# Nanobody side chains against a helical site on an ECF-type sigma factor sensor

A helical surface that mixes nonpolar and charged side chains poses two problems: a binder must cover the nonpolar ones closely, yet leave the charged ones with partners or access to water. Here that surface belonged to a Bacteroidota sensor of an ECF-type sigma factor, and the binder was a nanobody. All structures and outcomes were computed, and none was tested experimentally.

Target sequence: MKPYLILLGLLFLSFGSYAQNTSDAKIRAIKISLITDKMKLNADQATKFWPVYNQYESEMRVIWKAKGALKNERGMTAEEIIDERQKLDERTVSIKAKYKNEFLNIISAAQLNSLYLAESEFKNILINQLKK

Starting nanobody: QVQLVETGGGSVQAGDSLTLSCAASERNFRIIVMGWYRQVPGKEREPVAALFWLTGSTNYADSVEGRFTISRDNAKNTMYLRMSSLKPEDTAVYYCAALAVDDDGDAAVYWGQGTQVTVSS

Structure prediction before any mutation:
Amino acid sequence: MKPYLILLGLLFLSFGSYAQNTSDAKIRAIKISLITDKMKLNADQATKFWPVYNQYESEMRVIWKAKGALKNERGMTAEEIIDERQKLDERTVSIKAKYKNEFLNIISAAQLNSLYLAESEFKNILINQLKK
Amino acid sequence: QVQLVETGGGSVQAGDSLTLSCAASERNFRIIVMGWYRQVPGKEREPVAALFWLTGSTNYADSVEGRFTISRDNAKNTMYLRMSSLKPEDTAVYYCAALAVDDDGDAAVYWGQGTQVTVSS
């Protein structure tokens, strides 16, 4: 299962057309495809990984929504925004530390690093879509 | 939940061909990748072939490359494995597997019940 690099290139080409007609489900399918291509999980790892990843992502989504809300805040002082962002950053570190241990029971450290790289790559794809 | 239904297993002679099918239910799920695994009693389940649903990209185990072909029918959410030039060592229970995303955005791997393939010399 080694030729996934070609798949990644095809996803970039498809993403441009995809963004014009995208629902949340289709965007998520692209994210999961990128992660799958990067991590190269075997069958046992994949079966155990995804339930844990779903929980991790659910907790991280709460943080990302809260950070987004700070950009649109009204009535907060600059000091309050700084303090709240710091609390959210501290929670991010805690969540990642918690799930690092759970992931390493299932996957290798190299595979976990590939997960983080795939998530970063996906974020960049989304940012490029918003600039259009 | 995604439900995978395998068909097409059976007994054949060495050199014969056989086609397996795996149909996935269509309940607001998006298939990411589907594949075939096989297992001989007392051994670990091993990968045979995989197909990425979005691009149609395929991957094969070295032991079956050139003899087996994985394909799909997007309209039916069905994957096929055409096995040619079958050998006694291809005898195993063949399992269909799928990585899919449900309506809540949760990804999971789903397994079929397995279908027996027996190749006699």
């Amino acid at each position: 299962m080694k030729p996934y690099l070609i798949l990644l290139g095809l996803l970039f080409l498809s993403f441009g057309s995809y963004a014009q007609n995208t629902s949340d489900a289709k965007i998520r399918a692209i994210k999961i495809s990128l992660i799958t291509d990067k991590m190269k999980l075997n069958a046992d790892q994949a079966t155990k990984f995804w339930p844990v990843y779903n929980q991790y992502e659910s907790e991280m989504r709460v943080i990302w929504k809260a950070k987004g809300a700070l950009k649109n805040e009204r009535g907060m002082t600059a000091e309050e925004i700084i303090d709240e962002r710091q609390k959210l950053d501290e929670r991010t570190v805690s969540i990642k530390a918690k799930y690092k241990n759970e992931f390493l029971n299932i996957i290798s450290a190299a595979q976990l690093n590939s997960l983080y790289l795939a998530e970063s790559e996906f974020k960049n794809i989304l940012i490029n879509q918003l600039k259009k | 939940q995604v439900q995978l239904v395998e068909t097409g297993g059976g007994s054949v002679q060495a050199g014969d061909s056989l086609t397996l099918s795996c149909a996935a239910s269509e309940r607001n799920f998006r298939i990411i990748v589907m594949g075939w695994y096989r297992q001989v009693p007392g051994k670990e389940r091993e990968p045979v072939a995989a197909l990425f649903w979005l691009t149609g990209s395929t991957n094969y185990a070295d032991s079956v490359e050139g003899r087996f072909t994985i394909s799909r029918d997007n309209a039916k959410n069905t994957m096929y494995l055409r096995m040619s030039s079958l050998k006694p060592e291809d005898t195993a229970v063949y399992y269909c597997a799928a990585l899919a995303v449900d309506d809540d955005g949760d990804a999971a791997v789903y397994w079929g019940q397995g279908t027996q393939v027996t190749v006699s010399s």

Numbering is sequential along each chain and follows no antibody scheme. Each round changed the template, the best nanobody up to that point.

## CDR3 and the other binding loops

Round 1 combined L99G and A107E. Binder L99 had rested against target T36 and W50, while A107 touched target I32 and W50 and hydrogen-bonded through its backbone to N54. The pair was expected to weaken binding greatly. No reliable pose emerged, perhaps because a nonpolar patch lost a leucine and received a charge.

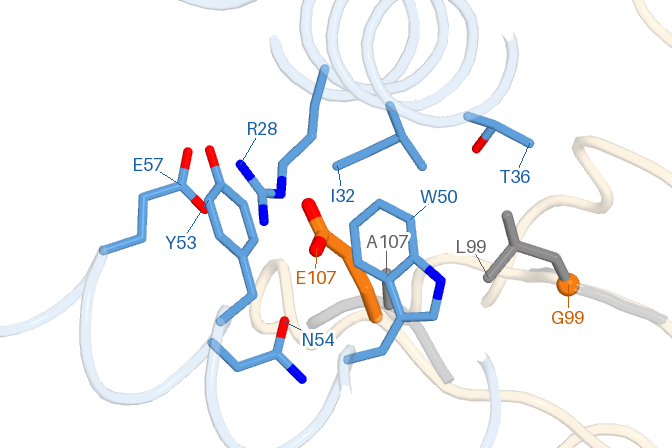
L99G and A107E laid onto the template pose near target I32, T36 and W50, with old side chains gray, new ones orange and target residues blue. Here and below, any dashes link polar atoms that lie close in one sampled model; a bond that most other predictions lack is treated as absent in the text.

Round 2 made F52L, V101D and A107Q. F52 had contacted target L7 and T36, V101 target R28 and I32, and A107 the I32/W50 patch. According to the prediction, the binder became much worse at holding the target. It could not be placed with confidence; the lost ring or either polar newcomer could have been responsible.

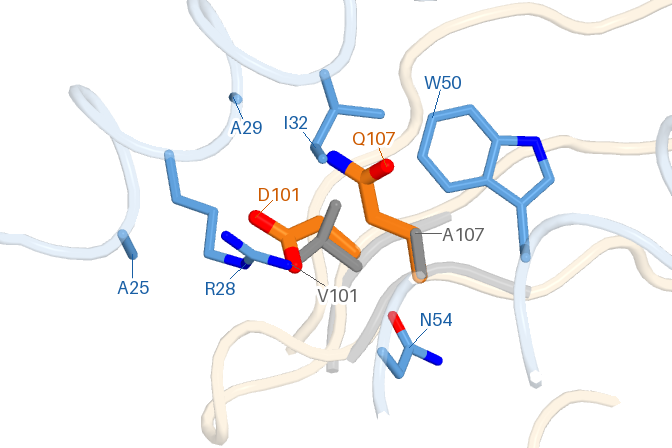
V101D and A107Q laid onto the template pose near target R28, I32 and W50.

Round 3 tested A107P alone, at the same patch. The modelled grip loosened. Proline kept the alanine's contacts and also touched target N54, while the pose shifted and binder V33 reached target T36. These contacts did not explain the decline.

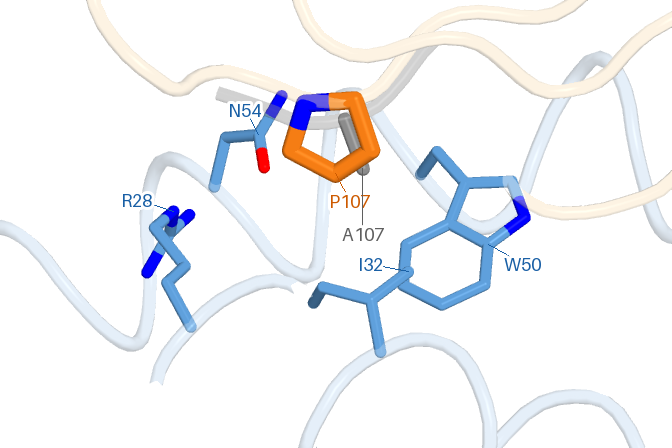
A107P with target I32, W50 and N54.

Round 4 introduced T55V, G105T and D106E. T55 had touched target L7 and L10, the G105 backbone had hydrogen-bonded to target R28, and D106 had lain against target N54. Predicted affinity turned out far lower, with no dependable pose. Replacing glycine may have strained CDR3, but that change was not isolated.

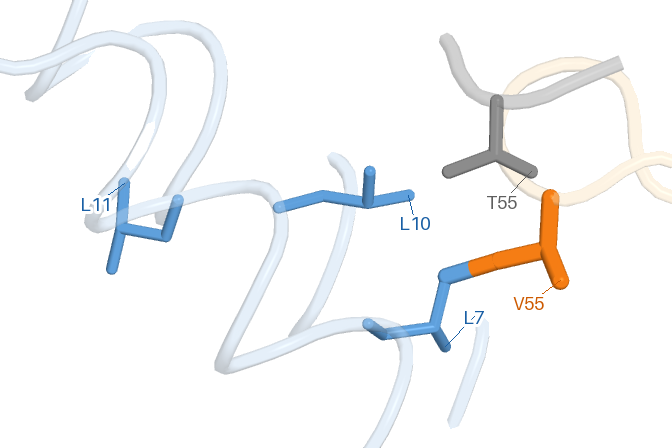
T55V with target L7, L10 and L11.

## The margins of the interface

Round 5 paired T58M with A108V. T58 had no persistent target contact, and A108 only grazed target W50. Carrying both, the binder was probably no different in strength from the template, which was retained. The pose and some surrounding contacts shifted, but neither new side chain engaged the target steadily.

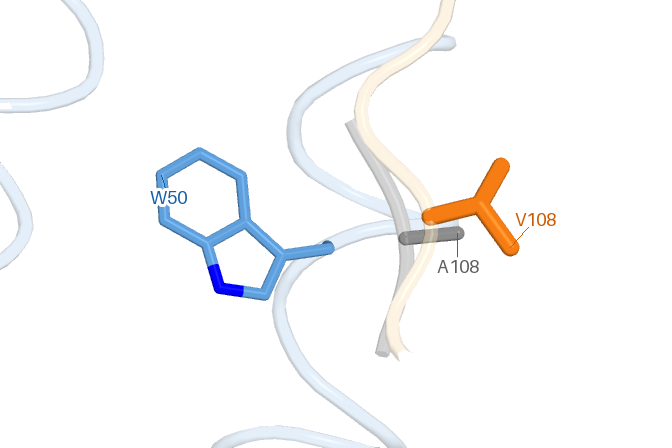
A108V with target W50.

Round 6 made R30P, I32L and V33T in CDR1. R30 had touched target K26 and A29, binder I32 had met target A29, I32 and S33, and V33 had brushed target T36. The set was expected to weaken binding sharply. No credible complex formed, possibly because proline distorted the loop, although the other changes may have contributed.

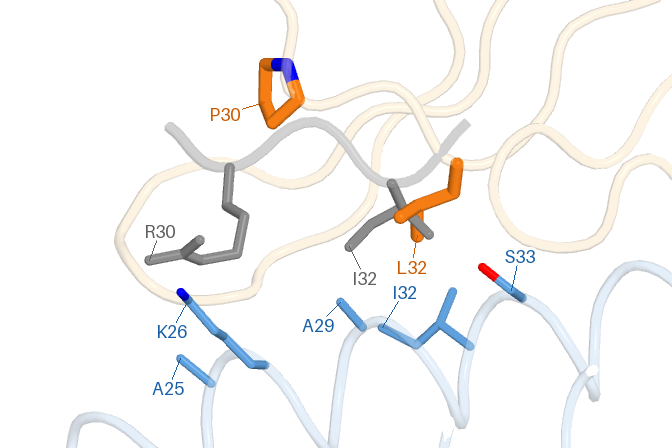
R30P and I32L with target K26, A29, I32 and S33.

Round 7 tested A50V, at a CDR2 position without lasting target contact. The prediction left the binder no better or worse at holding the target, and the template stayed. The pose moved, but valine likewise found no partner.

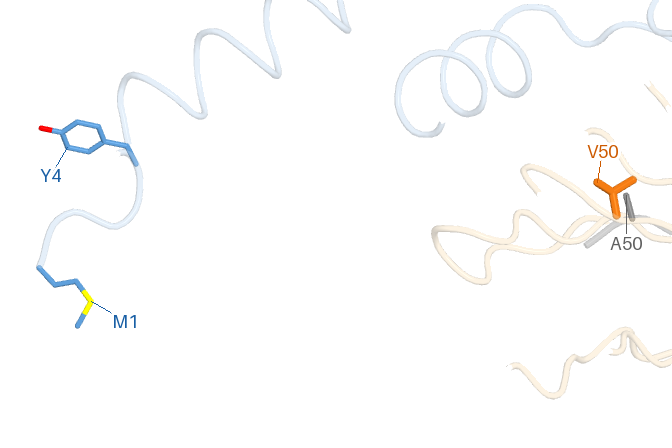
A50V with target M1 and Y4.

Round 8 tested N59M, at another CDR2 position lacking a steady partner. The computed grip loosened drastically, and no reliable pose remained. The contacts offered no explanation.

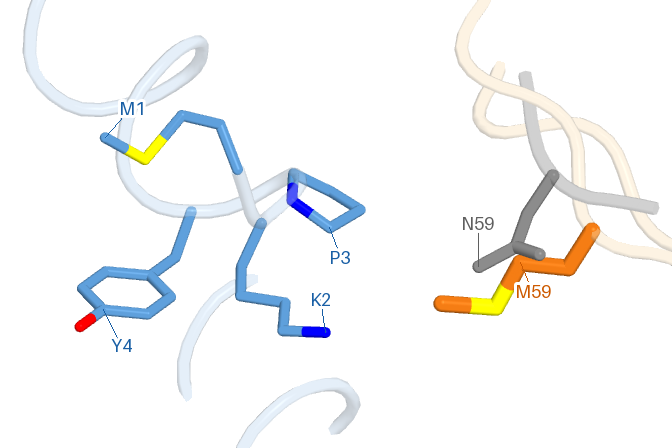
N59M with target M1, K2, P3 and Y4.

## The surface around target T36

Round 9 made L99M, replacing the leucine against target T36 and W50. Predicted affinity turned out far lower, and the placement became uncertain. Methionine is also nonpolar, so this result, alongside the earlier glycine variant, suggested a need for leucine's branched shape.

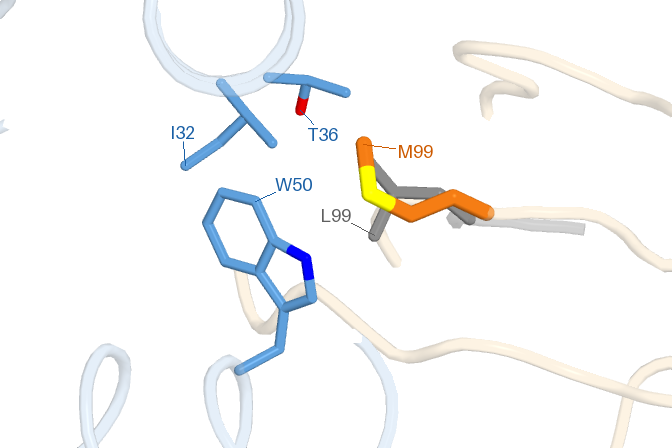
L99M with target I32, T36 and W50.

Round 10 combined F52Y and T55Y. F52 had lain against target L7 and T36, and T55 against target L7 and L10. Carrying both tyrosines, the nanobody was predicted to be a stronger binder, and it became the template. In a shifted pose, Y52 contacted target S33, T36 and D37 and hydrogen-bonded to the D37 backbone, while Y55 touched target I6. The added hydroxyl may have anchored the ring at 52, though the two changes shared the credit.

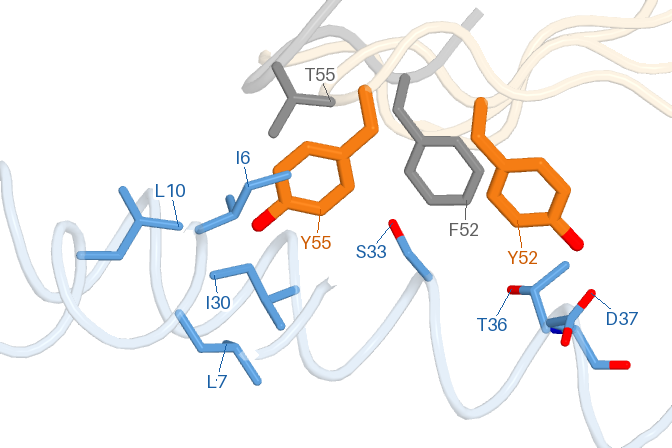
F52Y and T55Y with target I6, S33, T36 and D37.

Round 11 made I32V, L54F and A107P. Binder I32 had contacted target A29, I32 and S33; L54 now touched target I30; and A107 met target W50 and hydrogen-bonded to N54. The combination was expected to improve binding, and all three were carried forward.

The pose shifted again, placing V32 against target S33 and T36, F54 against target S33, L34 and D37, and P107 against target I32 and W50. In the framework, Y37 gained a hydrogen bond to the backbone of target A43 and R45 a salt bridge to target D44, while W111 lost its bond to target T47. Broader helix coverage plausibly helped. Proline 107 had been unfavorable alone, so it either depended on this new setting or was offset by the other changes.

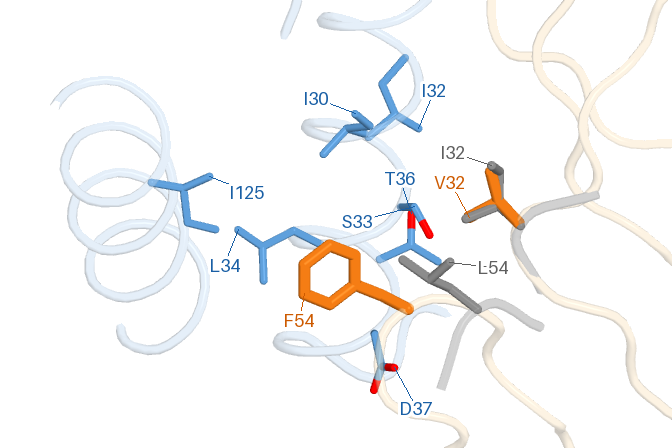
I32V and L54F with target S33, L34, T36 and D37, the old binder laid onto the new pose.

Round 12 tested Y52L. The tyrosine by then touched target T36, D37, K40 and L41 and hydrogen-bonded to the backbone of the last two. According to the prediction, the binder became far worse at holding the target. No convincing pose survived, presumably because leucine supplied neither the flat ring nor the hydroxyl.

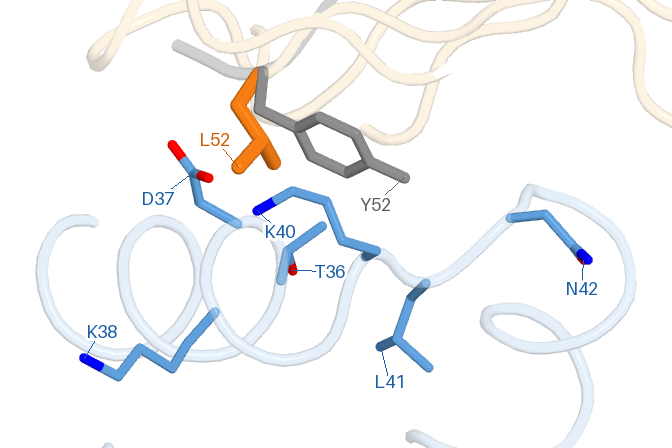
Y52L laid onto the template pose near target T36, D37, K40 and L41.

Round 13 introduced V32Q, T58Q and D104T. V32 had contacted target S33 and T36, T58 had no steady partner, and D104 skimmed target A25. The modelled grip neither tightened nor loosened, so none was kept. Q32 hydrogen-bonded to target S33 but left T36, perhaps an even trade; the other two remained peripheral.

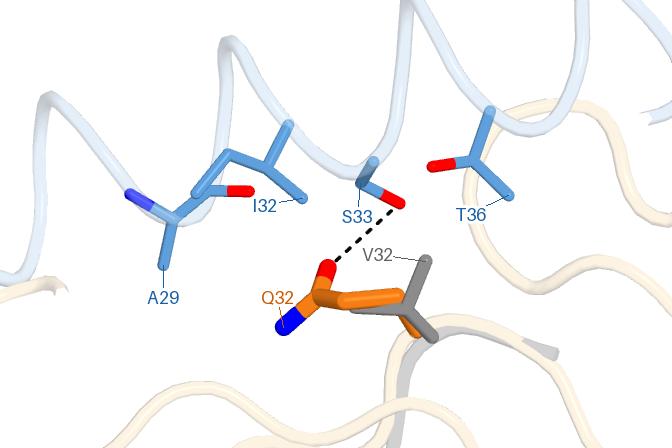
V32Q with target S33 and T36.

Round 14 made V33S, at a valine resting against target T36. Predicted affinity turned out higher, and this variant became the template. Serine hardly reached T36, but the backbone of binder F54 gained a hydrogen bond to target D37. The smaller residue may have let CDR2 settle closer to the helix.

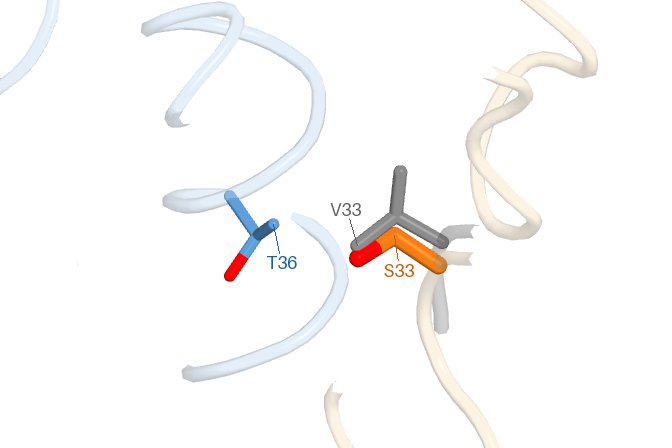
V33S with target T36.

## CDR2 at target D37 and K40

Round 15 tested S57N. The serine had hydrogen-bonded to target D37 and touched K40. Carrying asparagine, the binder was probably about as strong as the template, which stayed in place. N57 preserved the bond to D37, and binder N59 picked up contact with K40, suggesting that either small polar residue could serve.

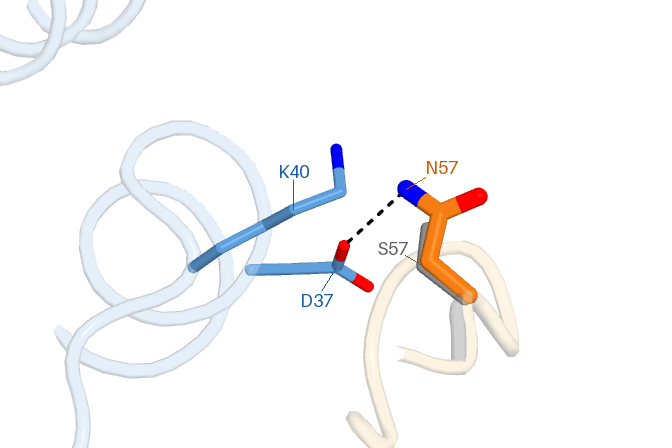
S57N with target D37 and K40.

Round 16 combined Y52F, S57I and N59D. Y52 had bonded to the backbone of target K40 and L41, S57 had bonded to target D37, and N59 had grazed K40. The set was expected to weaken binding. F52 still touched target T36, D37 and K40, but those hydrogen bonds vanished and I57 scarcely met D37. A new salt bridge from D59 to K40 apparently did not compensate.

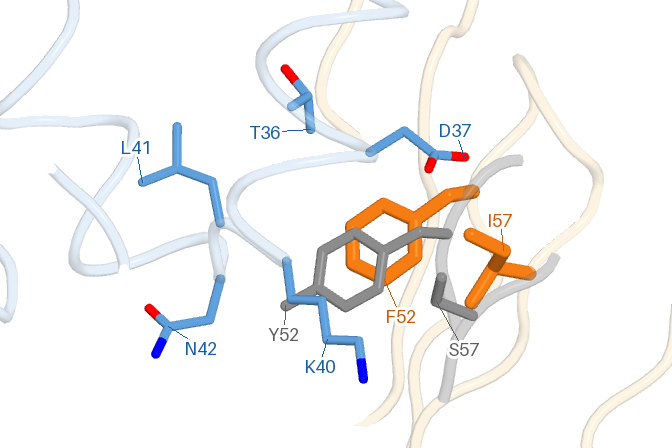
Y52F and S57I with target T36, D37, K40 and L41.

Round 17 tested Y52I, again replacing the tyrosine against target T36, D37, K40 and L41. The prediction made the binder much worse at holding the target, with no trustworthy pose. As with leucine, nonpolar bulk seemed unable to replace an aromatic ring and its hydroxyl.

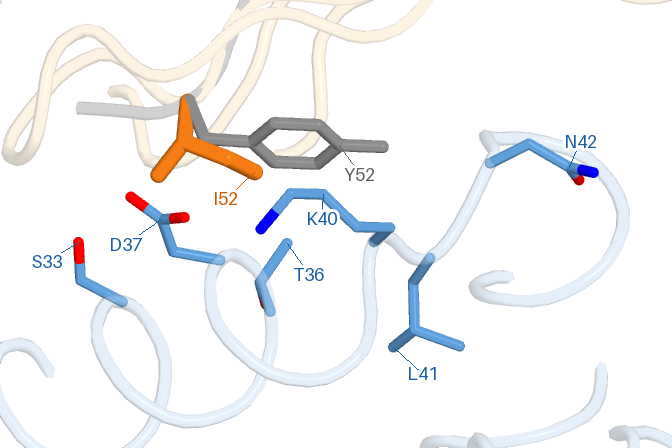
Y52I laid onto the template pose near target T36, D37, K40 and L41.

Round 18 made Y55R, G56R and N59Q. Y55 had touched target L34 and D37, hydrogen-bonding to D37 through its backbone and also to target E121; G56 and N59 had brushed target D37 and K40, respectively. The computed grip was essentially unchanged, and the template stood. R55 kept the backbone bond and formed a salt bridge with E121, R56 stayed marginal, and Q59 contacted K40. Losing the L34 contact and the F54 bond to D37 may have cancelled these gains.

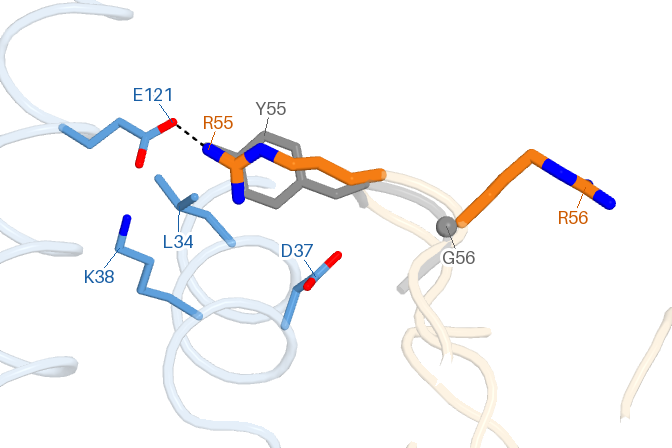
Y55R and G56R with target L34, D37 and E121.

## The assembled interface

The best design overall came from round 14 and carried I32V, V33S, F52Y, L54F, T55Y and A107P. It was predicted to bind far better than the starting nanobody, with a confidently modelled interface.

Final nanobody: QVQLVETGGGSVQAGDSLTLSCAASERNFRIVSMGWYRQVPGKEREPVAALYWFYGSTNYADSVEGRFTISRDNAKNTMYLRMSSLKPEDTAVYYCAALAVDDDGDPAVYWGQGTQVTVSS

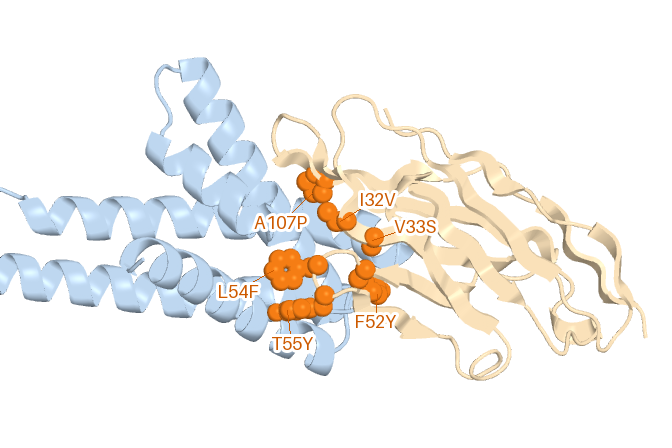
The final complex, with the target pale blue, the binder pale orange and side chains that differ from the start as orange spheres.

The predictions favored a CDR2 that combined rings with hydrogen bonds. Binder position 52 preferred tyrosine, covering target T36 and D37 while bonding to the K40 and L41 backbone. F54 and Y55 covered target L34, and their backbones joined a small polar residue at 57 in bonding to target D37. Position 33 did better with serine than with valine.

In CDR3, the favored arrangement had leucine at 99 against target T36, A46 and W50, with compact nonpolar residues at 101 and 107 around target I32 and the G105 backbone bonded to target R28. Framework Y37, R45 and W111 completed the interface around target A43 and D44.

The predictions argued against leucine or isoleucine at 52, methionine at 99 or 59 and, less certainly because they were tested only in combination, polar replacements at 101 and 107. They also gave no support for trading existing hydrogen bonds and ring contacts for salt bridges to target K40 or E121.